Interviewer: What is the target, and where is the site?

Designer: It is 3-deoxy-manno-octulosonate cytidylyltransferase from Caproicibacter. The site combines loops and helices, with hydrophobic patches among charged residues. All structures and binding outcomes here are computed, not measured.

Interviewer: The target reads: MPVLPYLAIVQARMGSSRLPGKVMADLCSKPIVWHVIERLRLSERVGGIVVAIPTGARDDVLSAYLHEIGAEVFRGSETDVLSRFCQASRAHPSHAIVRVTADNPLFDPKVLDETVKYFEKGGYRYARTEGFPLGVGAEVFTASLLEEANGRAITPYEREHVTPYMYTSQESRGAYNCGKNRSRIRFTVDTEEDLLFMRKIYGHFFRGVHNFFLDDILAYLGEEI

The starting 63-residue minibinder reads: MKKFIGDYYVSKSFIKVLRKFVKKLLKKEGINLNIDNWSYSELWELYEEFRDKNGFKPLSDLF

Predicted starting complex, target first:
């Protein structure tokens, strides 16, 4: 099997803490998880996509849906998400991992590609986007750092959120930033209010293809502010 | 008070897959129940009931 330069791992599950089942919530006739995958396919840097979901029966129907749409699926621990990532990475060898969560339907593949370029140029083991609206960016880290984190992270928080050990353990970590801090803007979907806001944006832009990106969305919202 | 998203919010494409999955579970258990017009909430509750009956065993092992 060829070693891919970058593997995107999308974490998803039916059992979220605030809005269970939200990954299957509808945006313009497709569920959120479908949109995240389709936007990831637009990346010029990602060579493969795997959706990492729990093995528990609650997620069997999510697995069935992902199979129906032709997505690559890996199943692992529900609570030890770090282990699930590490095992998914072993099953799909790559140099580095891009972490994406399925609650970010405005995830921006152009911002991702720039974050990856920054990661490469700086020679980082871990980098992330910073200062962008929440839910737009990604985390990028080497497969070797993922293995290290899996062996050394101990707290339930570290295991659930995947990257805390990676972020805190690196003296020279990367932070890709566009120079303006827009982190007050939230594009994540955690509540019913978030979903309704997301439906407004998608209703304006989505016409069957993903051809709208962060700058388009910011312009639209600025006209309303 | 956490609850799964309601019928209004869930994608119809997912409801189709869920209904198909629940039909397979009903057939496996020998239960004769017409669910063609059931809502997402009704389908999900029945799906959860099958999950509870199987304990830790994945429902996909039933096919």
């Amino acid at each position: 099997m060829p070693v891919l330069p970058y593997l995107a791992i999308v974490q998803a599950r039916m059992g979220s803490s605030r809005l269970p089942g939200k990954v299957m919530a509808d945006l313009c006739s497709k569920p959120i998880v479908w949109h995240v995958i389709e936007r990831l396919r637009l990346s010029e840097r990602v060579g493969g996509i795997v959706v990492a979901i729990p093995t528990g029966a609650r997620d069997d129907v999510l697995s069935a849906y992902l199979h129906e749409i032709g997505a690559e699926v890996f199943r692992g621990s529900e609570t030890d998400v770090l282990s699930r990532f590490c095992q998914a990475s072993r099953a799909h060898p790559s140099h580095a991992i891009v972490r994406v969560t399925a609650d970010n339907p405005l995830f921006d593949p152009k911002v991702l590609d720039e974050t990856v370029k920054y990661f490469e140029k700086g020679g980082y083991r871990y980098a992330r986007t910073e200062g962008f609206p929440l839910g737009v960016g990604a985390e990028v880290f080497t497969a070797s750092l993922l293995e290290e984190a899996n062996g050394r992270a101990i707290t339930p928080y570290e295991r659930e959120h995947v990257t805390p050990y990676m972020y805190t353990s690196q003296e020279s970590r990367g932070a890709y930033n566009c120079g303006k801090n827009r982190s007050r803007i939230r594009f994540t979907v955690d509540t019913e209010e978030d979903l309704l806001f997301m439906r407004k944006i998608y209703g304006h832009f989505f016409r069957g293809v993903h051809n709208f990106f962060l700058d388009d969305i910011l312009a639209y919202l600025g006209e309303e502010i | 008070m956490k609850k799964f998203i309601g019928d209004y919010y869930v994608s119809k494409s997912f409801i189709k897959v869920l209904r198909k999955f629940v039909k397979k579970l009903l057939k496996k258990e020998g239960i004769n129940l017409n669910i063609d017009n059931w809502s997402y909430s009704e389908l999900w509750e029945l799906y959860e009931e099958f999950r509870d009956k199987n304990g830790f065993k994945p429902l996909s092992d039933l096919f």

Do the binder mutations Phe4 to Ile and Tyr9 to Leu tend to improve or spoil predicted binding?

Designer: They tend to spoil it, so the starting sequence remains the working design. Phe4 lies against the target's Met14 and Arg58, and Tyr9 against its Glu192 and Leu195. The variant has no reliable pose to explain the loss.

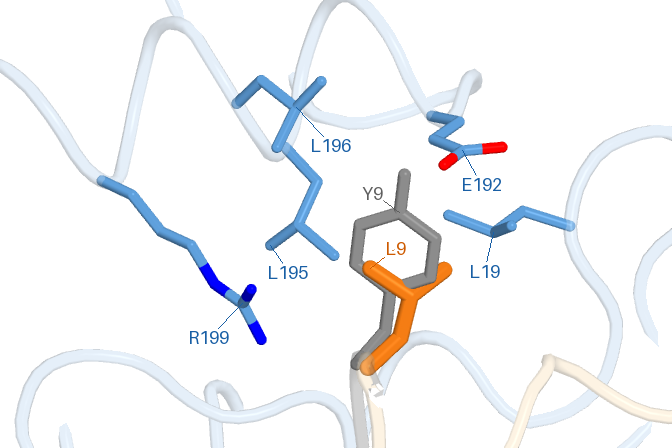
Tyr9 to Leu near target Glu192 and Leu195, with the old side chain gray, the new orange and target residues blue. In every panel, a dashed line is a polar contact in that particular model; only those that persist from model to model count as bonds in the text.

Interviewer: True or false: Phe4 to Tyr, Tyr9 to Leu, Phe14 to Val and Phe63 to Ile would favor predicted binding.

Designer: True, and all are carried forward. Leu9 keeps the backbone hydrogen bond to target Asp26, Val14 fits against the target's Met24, Pro31 and Tyr65, and Ile63 reaches its His67. Leu9 is evidently tolerable in this company, though no mutation individually earns the credit.

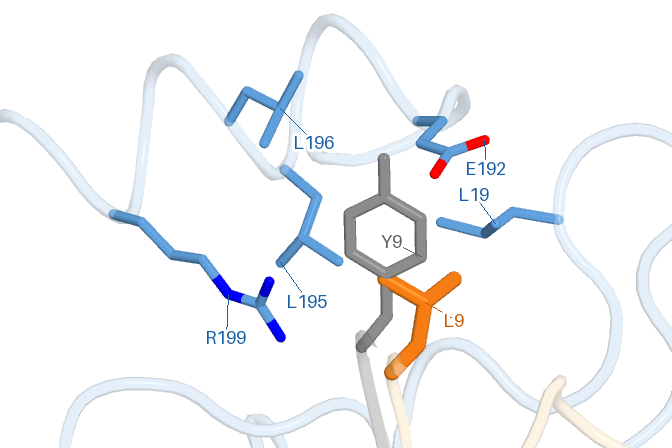
Tyr9 to Leu near target Glu192, Leu195 and Arg199.

Interviewer: Would Val10 to Asn with Tyr40 to Met be expected to raise or lower binding?

Designer: Lower it sharply, most likely. Both original residues only graze the target, and the variant cannot be placed reliably. Val10 may support the binder loop running along target Met24 to Asp26.

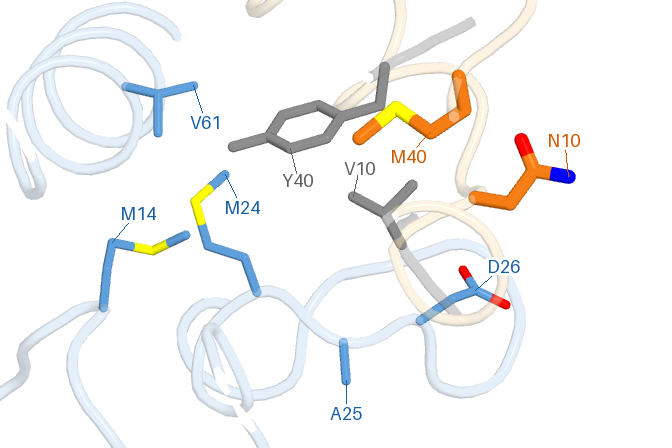
Val10 to Asn and Tyr40 to Met, with target Met14, Met24 and Asp26.

Interviewer: With Leu9 to His and Lys20 to Glu, does the modelled binder hold on differently?

Designer: Yes, it loses hold. Lys20, on the binder's first helix, forms a salt bridge with target Glu68. Glutamate would plausibly repel that partner, although no dependable pose confirms this.

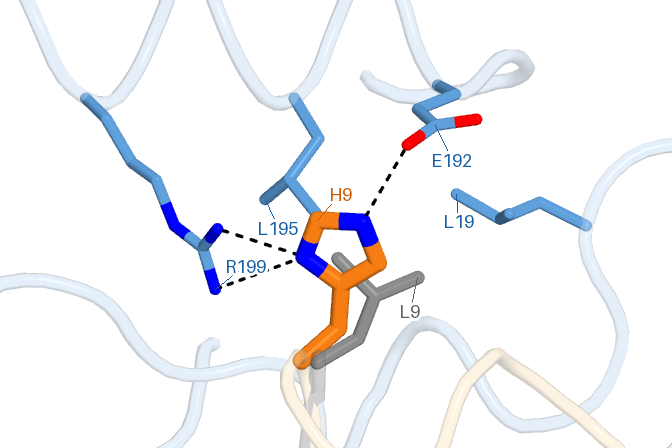
Leu9 to His near target Glu192 and Leu195.

Interviewer: True or false: Ser11 to Gly with Pro58 to Ala strengthens predicted binding.

Designer: False; it gets much weaker, with no trustworthy pose. Ser11 hydrogen-bonds to the target's Asp26 and Met24 backbone, while Pro58 only brushes its Asp60. Glycine removes the hydroxyl and may loosen the loop.

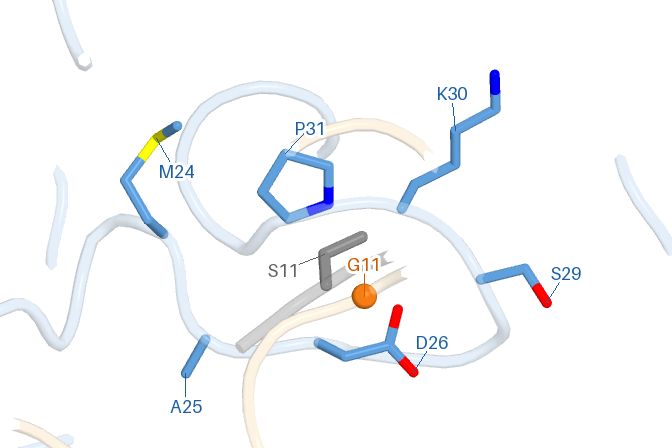
Ser11 to Gly beside target Met24, Asp26 and Pro31.

Interviewer: Do Lys3 to Phe, Val10 to Ile, Ser11 to Leu and Ser13 to Asp improve or spoil predicted binding?

Designer: They spoil it badly, leaving the pose uncertain. Leucine's side chain cannot replace Ser11's hydrogen bond to target Asp26. That is one suspect; another is losing Lys3's contact with target Pro20.

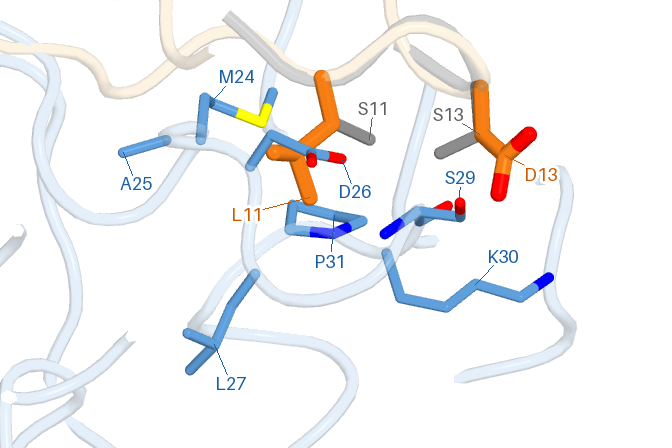
Ser11 to Leu and Ser13 to Asp, laid onto the earlier pose near target Asp26 and Lys30.

Interviewer: True or false: Tyr8 to His with Leu18 to Phe would favor predicted binding.

Designer: True, and both join the working design. His8 gives up tyrosine's hydrogen bond to target Glu192, while Leu9 gains contact there. Phe18 meets target Val61 as leucine did, perhaps filling the space better, but the contacts leave the gain unexplained.

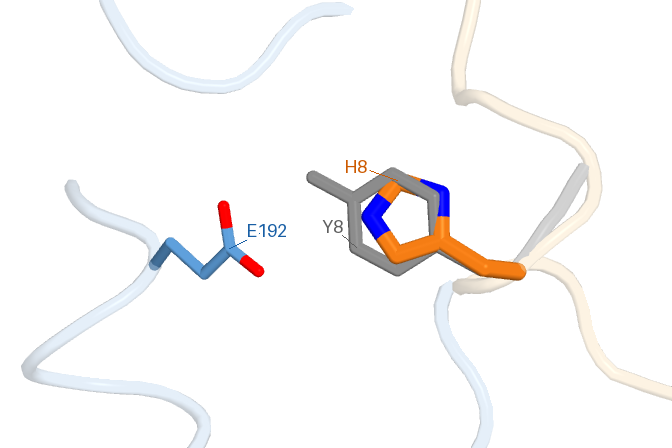
Tyr8 to His beside target Glu192.

Interviewer: Would Leu9 to Ala with Arg51 to Leu be expected to raise or lower binding?

Designer: Lower it, most likely. Ala9 keeps the backbone bonds to target Asp26 and Arg199 but no longer packs against Glu192. Leu51 still touches target Ala57 but forfeits the salt bridge with Asp60. Either loss could matter.

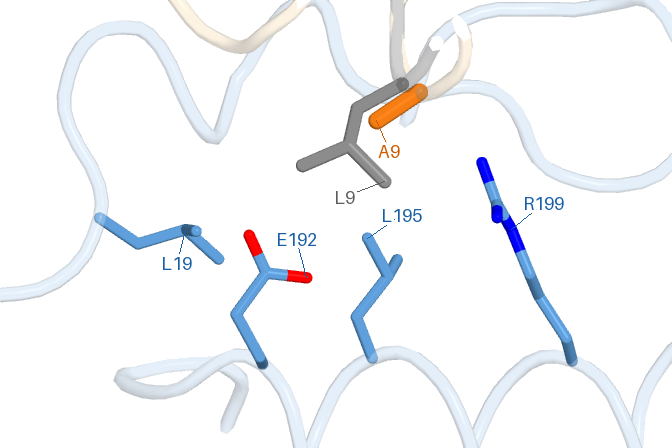
Leu9 to Ala near target Glu192, Leu195 and Arg199.

Interviewer: With Lys3 to Leu, Lys12 to Arg and Ser13 to Glu, does the modelled binder hold on differently?

Designer: Not really, so the working design stays. Glu13 gains a salt bridge with target Lys30 and a hydrogen bond to its Tyr65. Leu3 reaches target Arg58, while Arg12 makes no lasting contact. New polar pairs may merely replace bonds to water.

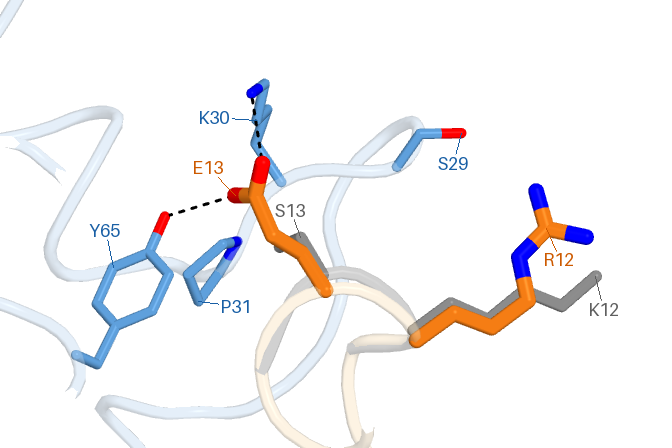
Ser13 to Glu and Lys12 to Arg near target Lys30 and Tyr65.

Interviewer: True or false: Tyr4 to Met, Val10 to Ala, Val14 to Ala and Leu59 to Ala strengthen predicted binding.

Designer: False; it gets far weaker, and no convincing pose emerges. The alanines strip away hydrophobic bulk, probably including Val14's packing against target Met24, Pro31 and Tyr65.

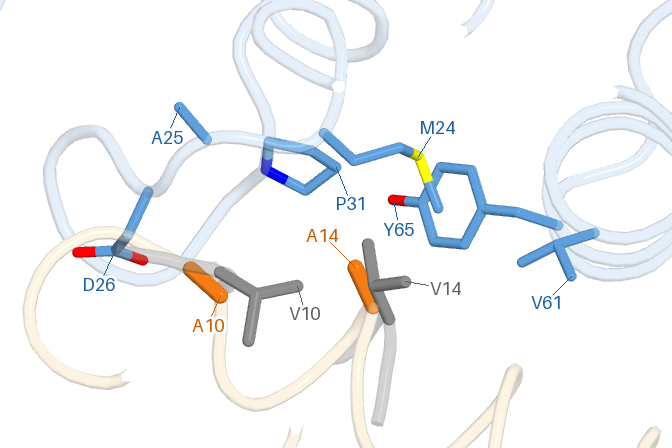
Val14 to Ala and Val10 to Ala near target Met24, Pro31 and Tyr65.

Interviewer: Do Ile5 to Leu, Asn32 to Asp and Arg51 to Val improve or spoil predicted binding?

Designer: They tend to improve it, and all are kept. Leu5 retains the backbone bond to target Pro20 and adds packing on its Leu19 and Met24, suggesting a better shape match. Asp32 makes no steady contact. Val51 drops the salt bridge with target Asp60, so that bridge appears dispensable.

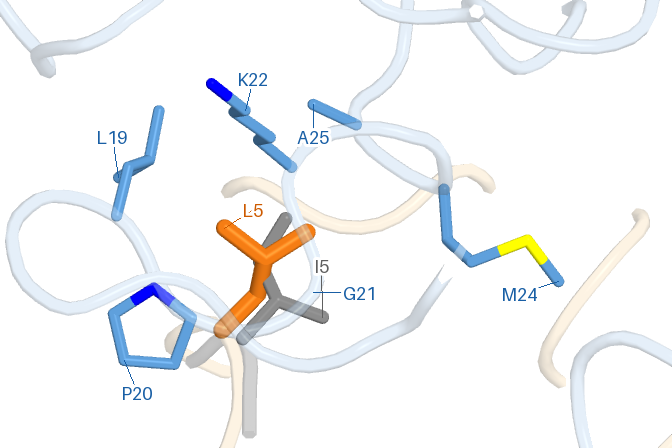
Ile5 to Leu among target Leu19, Pro20, Met24 and Ala25.

Interviewer: True or false: Lys3 to Ala, Leu5 to Phe and Val17 to Asn would favor predicted binding.

Designer: False; they would strongly disfavor it. Without a reliable pose, I can only infer that phenylalanine crowds Leu5's niche, or that polar asparagine poorly suits Val17's place against target Ala64 and Tyr65.

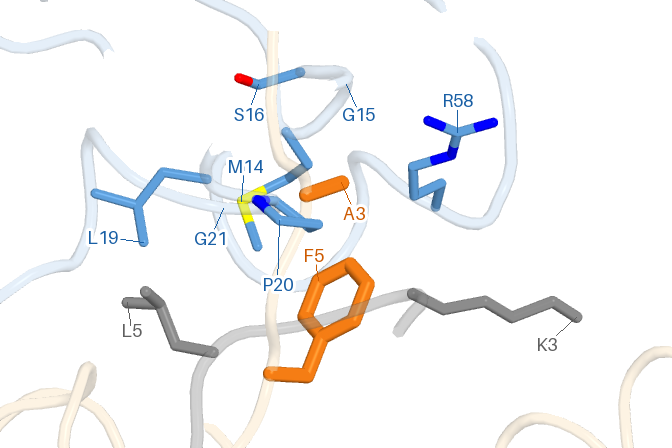
Leu5 to Phe and Lys3 to Ala, laid onto the earlier pose near target Leu19 and Pro20.

Interviewer: Would Ser11 to Asn, Phe21 to Leu and Leu59 to Phe be expected to raise or lower binding?

Designer: Raise it, most likely, and they are carried forward. Asn11 preserves serine's hydrogen bonds and adds one to the target's Ser29 backbone. Leu21 now packs against target Asp60, which Phe59 also touches. Their separate contributions are unknown.

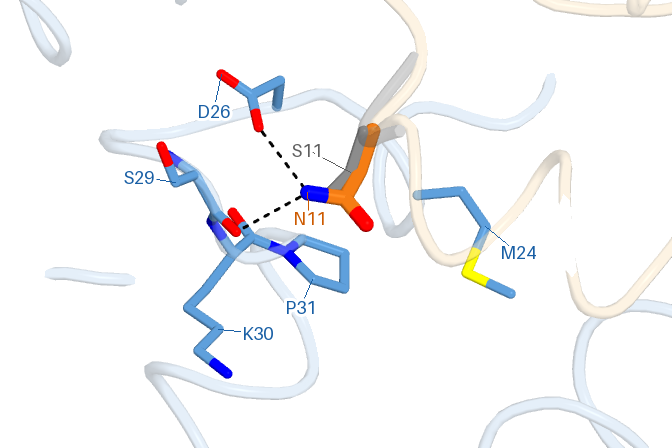
Ser11 to Asn beside target Asp26, Ser29 and Lys30.

Interviewer: With Tyr4 to Lys and Tyr40 to Asp, does the modelled binder hold on differently?

Designer: Yes, it loses much of its hold. The tyrosines only skim target Pro20 and Met14, yet with both replaced, Leu5 loses its backbone bond to Pro20 and its packing on target Leu19. The rings may brace that binder loop.

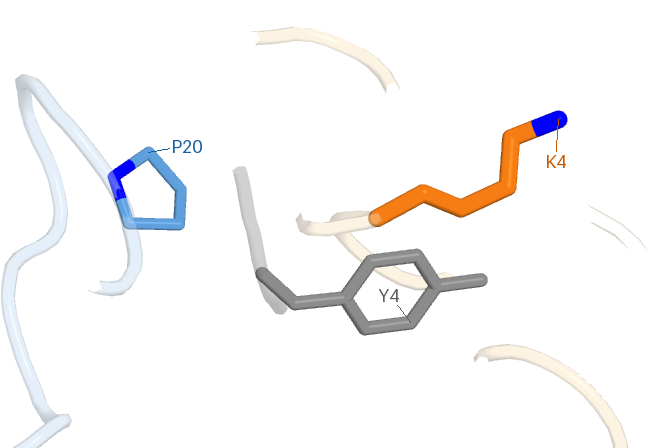
Tyr4 to Lys beside target Pro20.

Interviewer: True or false: Lys2 to Arg with Asn11 to Ser strengthens predicted binding.

Designer: True, and both are kept. Arg2 merely grazes target Pro20, and Ser11 surrenders the bond to target Ser29, which thus seems optional. Farther away, binder Glu48 gains a salt bridge with target Arg58, and binder Phe56 a backbone bond with target Ala57. Why is unclear.

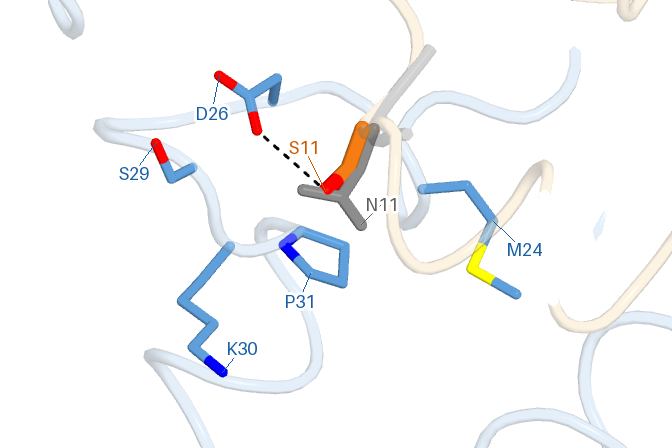
Asn11 to Ser beside target Asp26 and Ser29.

Interviewer: Do Asn34 to Asp and Tyr47 to Phe improve or spoil predicted binding?

Designer: They tend to spoil it. Position 34 makes no steady contact either way. On the binder's second helix, Phe47 lacks the hydroxyl that bonds to the target's Asp60 and Ala57 backbone, the likelier cause. Binder Phe56 also loses its bond to Ala57.

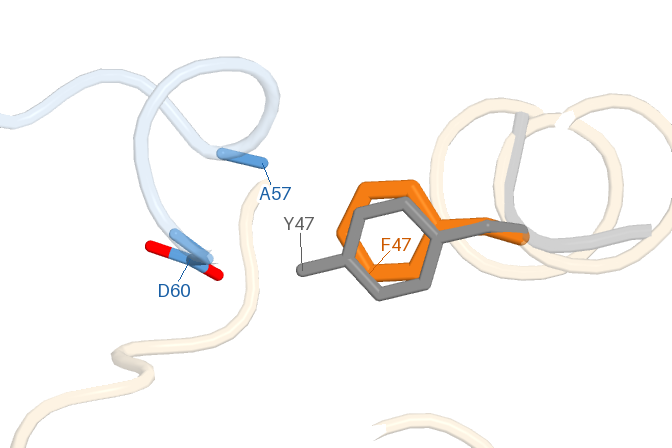
Tyr47 to Phe beside target Ala57 and Asp60.

Interviewer: True or false: Ser13 to Pro with Ile15 to Val would favor predicted binding.

Designer: False; they would disfavor it. Position 13 only brushes the target and 15 has no steady contact, yet the binder's Glu48 and Phe56 lose their bonds to it. Altered geometry in the first helix might be responsible.

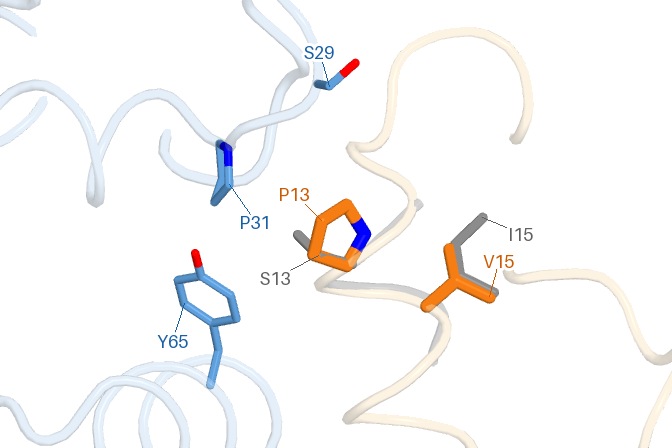
Ser13 to Pro and Ile15 to Val near target Ser29 and Tyr65.

Interviewer: Which design comes out best?

Designer: The working design from the step introducing Arg2 and restoring Ser11, predicted to bind far better than the start: MRKYLGDHLVSKSVIKVFRKLVKKLLKKEGIDLNIDNWSYSELWELYEEFVDKNGFKPFSDLI

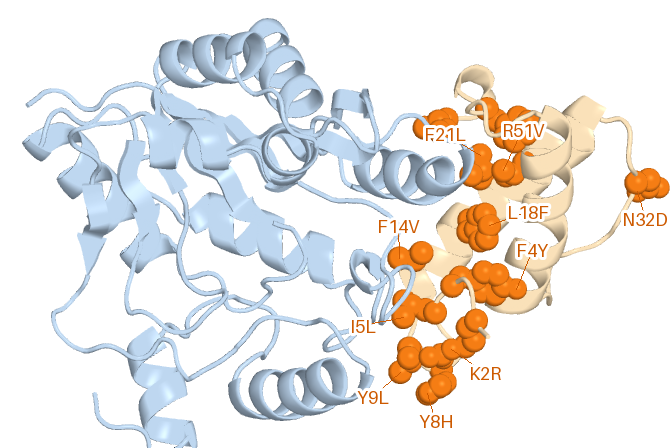
The final complex, target pale blue and binder pale orange, with side chains differing from the start as orange spheres.

Interviewer: What does this target want from a binder?

Designer: The predictions favor a loop whose backbone bonds to target Pro20, Met24 and Asp26, with leucines at binder positions 5 and 9 and a small hydrogen-bonding residue at 11. They favor hydrophobic side chains at binder 14, 17 and 18 against target Met24, Tyr65 and Val61, with Lys20 facing target Glu68. On the second helix, they favor Trp44 against target Val61, Tyr47's hydroxyl toward target Asp60, and Glu48 opposite target Arg58.

Though mutations always come in groups, the predictions argue against glycine or leucine at binder position 11, trimming hydrophobic contacts to alanine, reversing Lys20's charge, and replacing Tyr4 and Tyr40 with charged residues.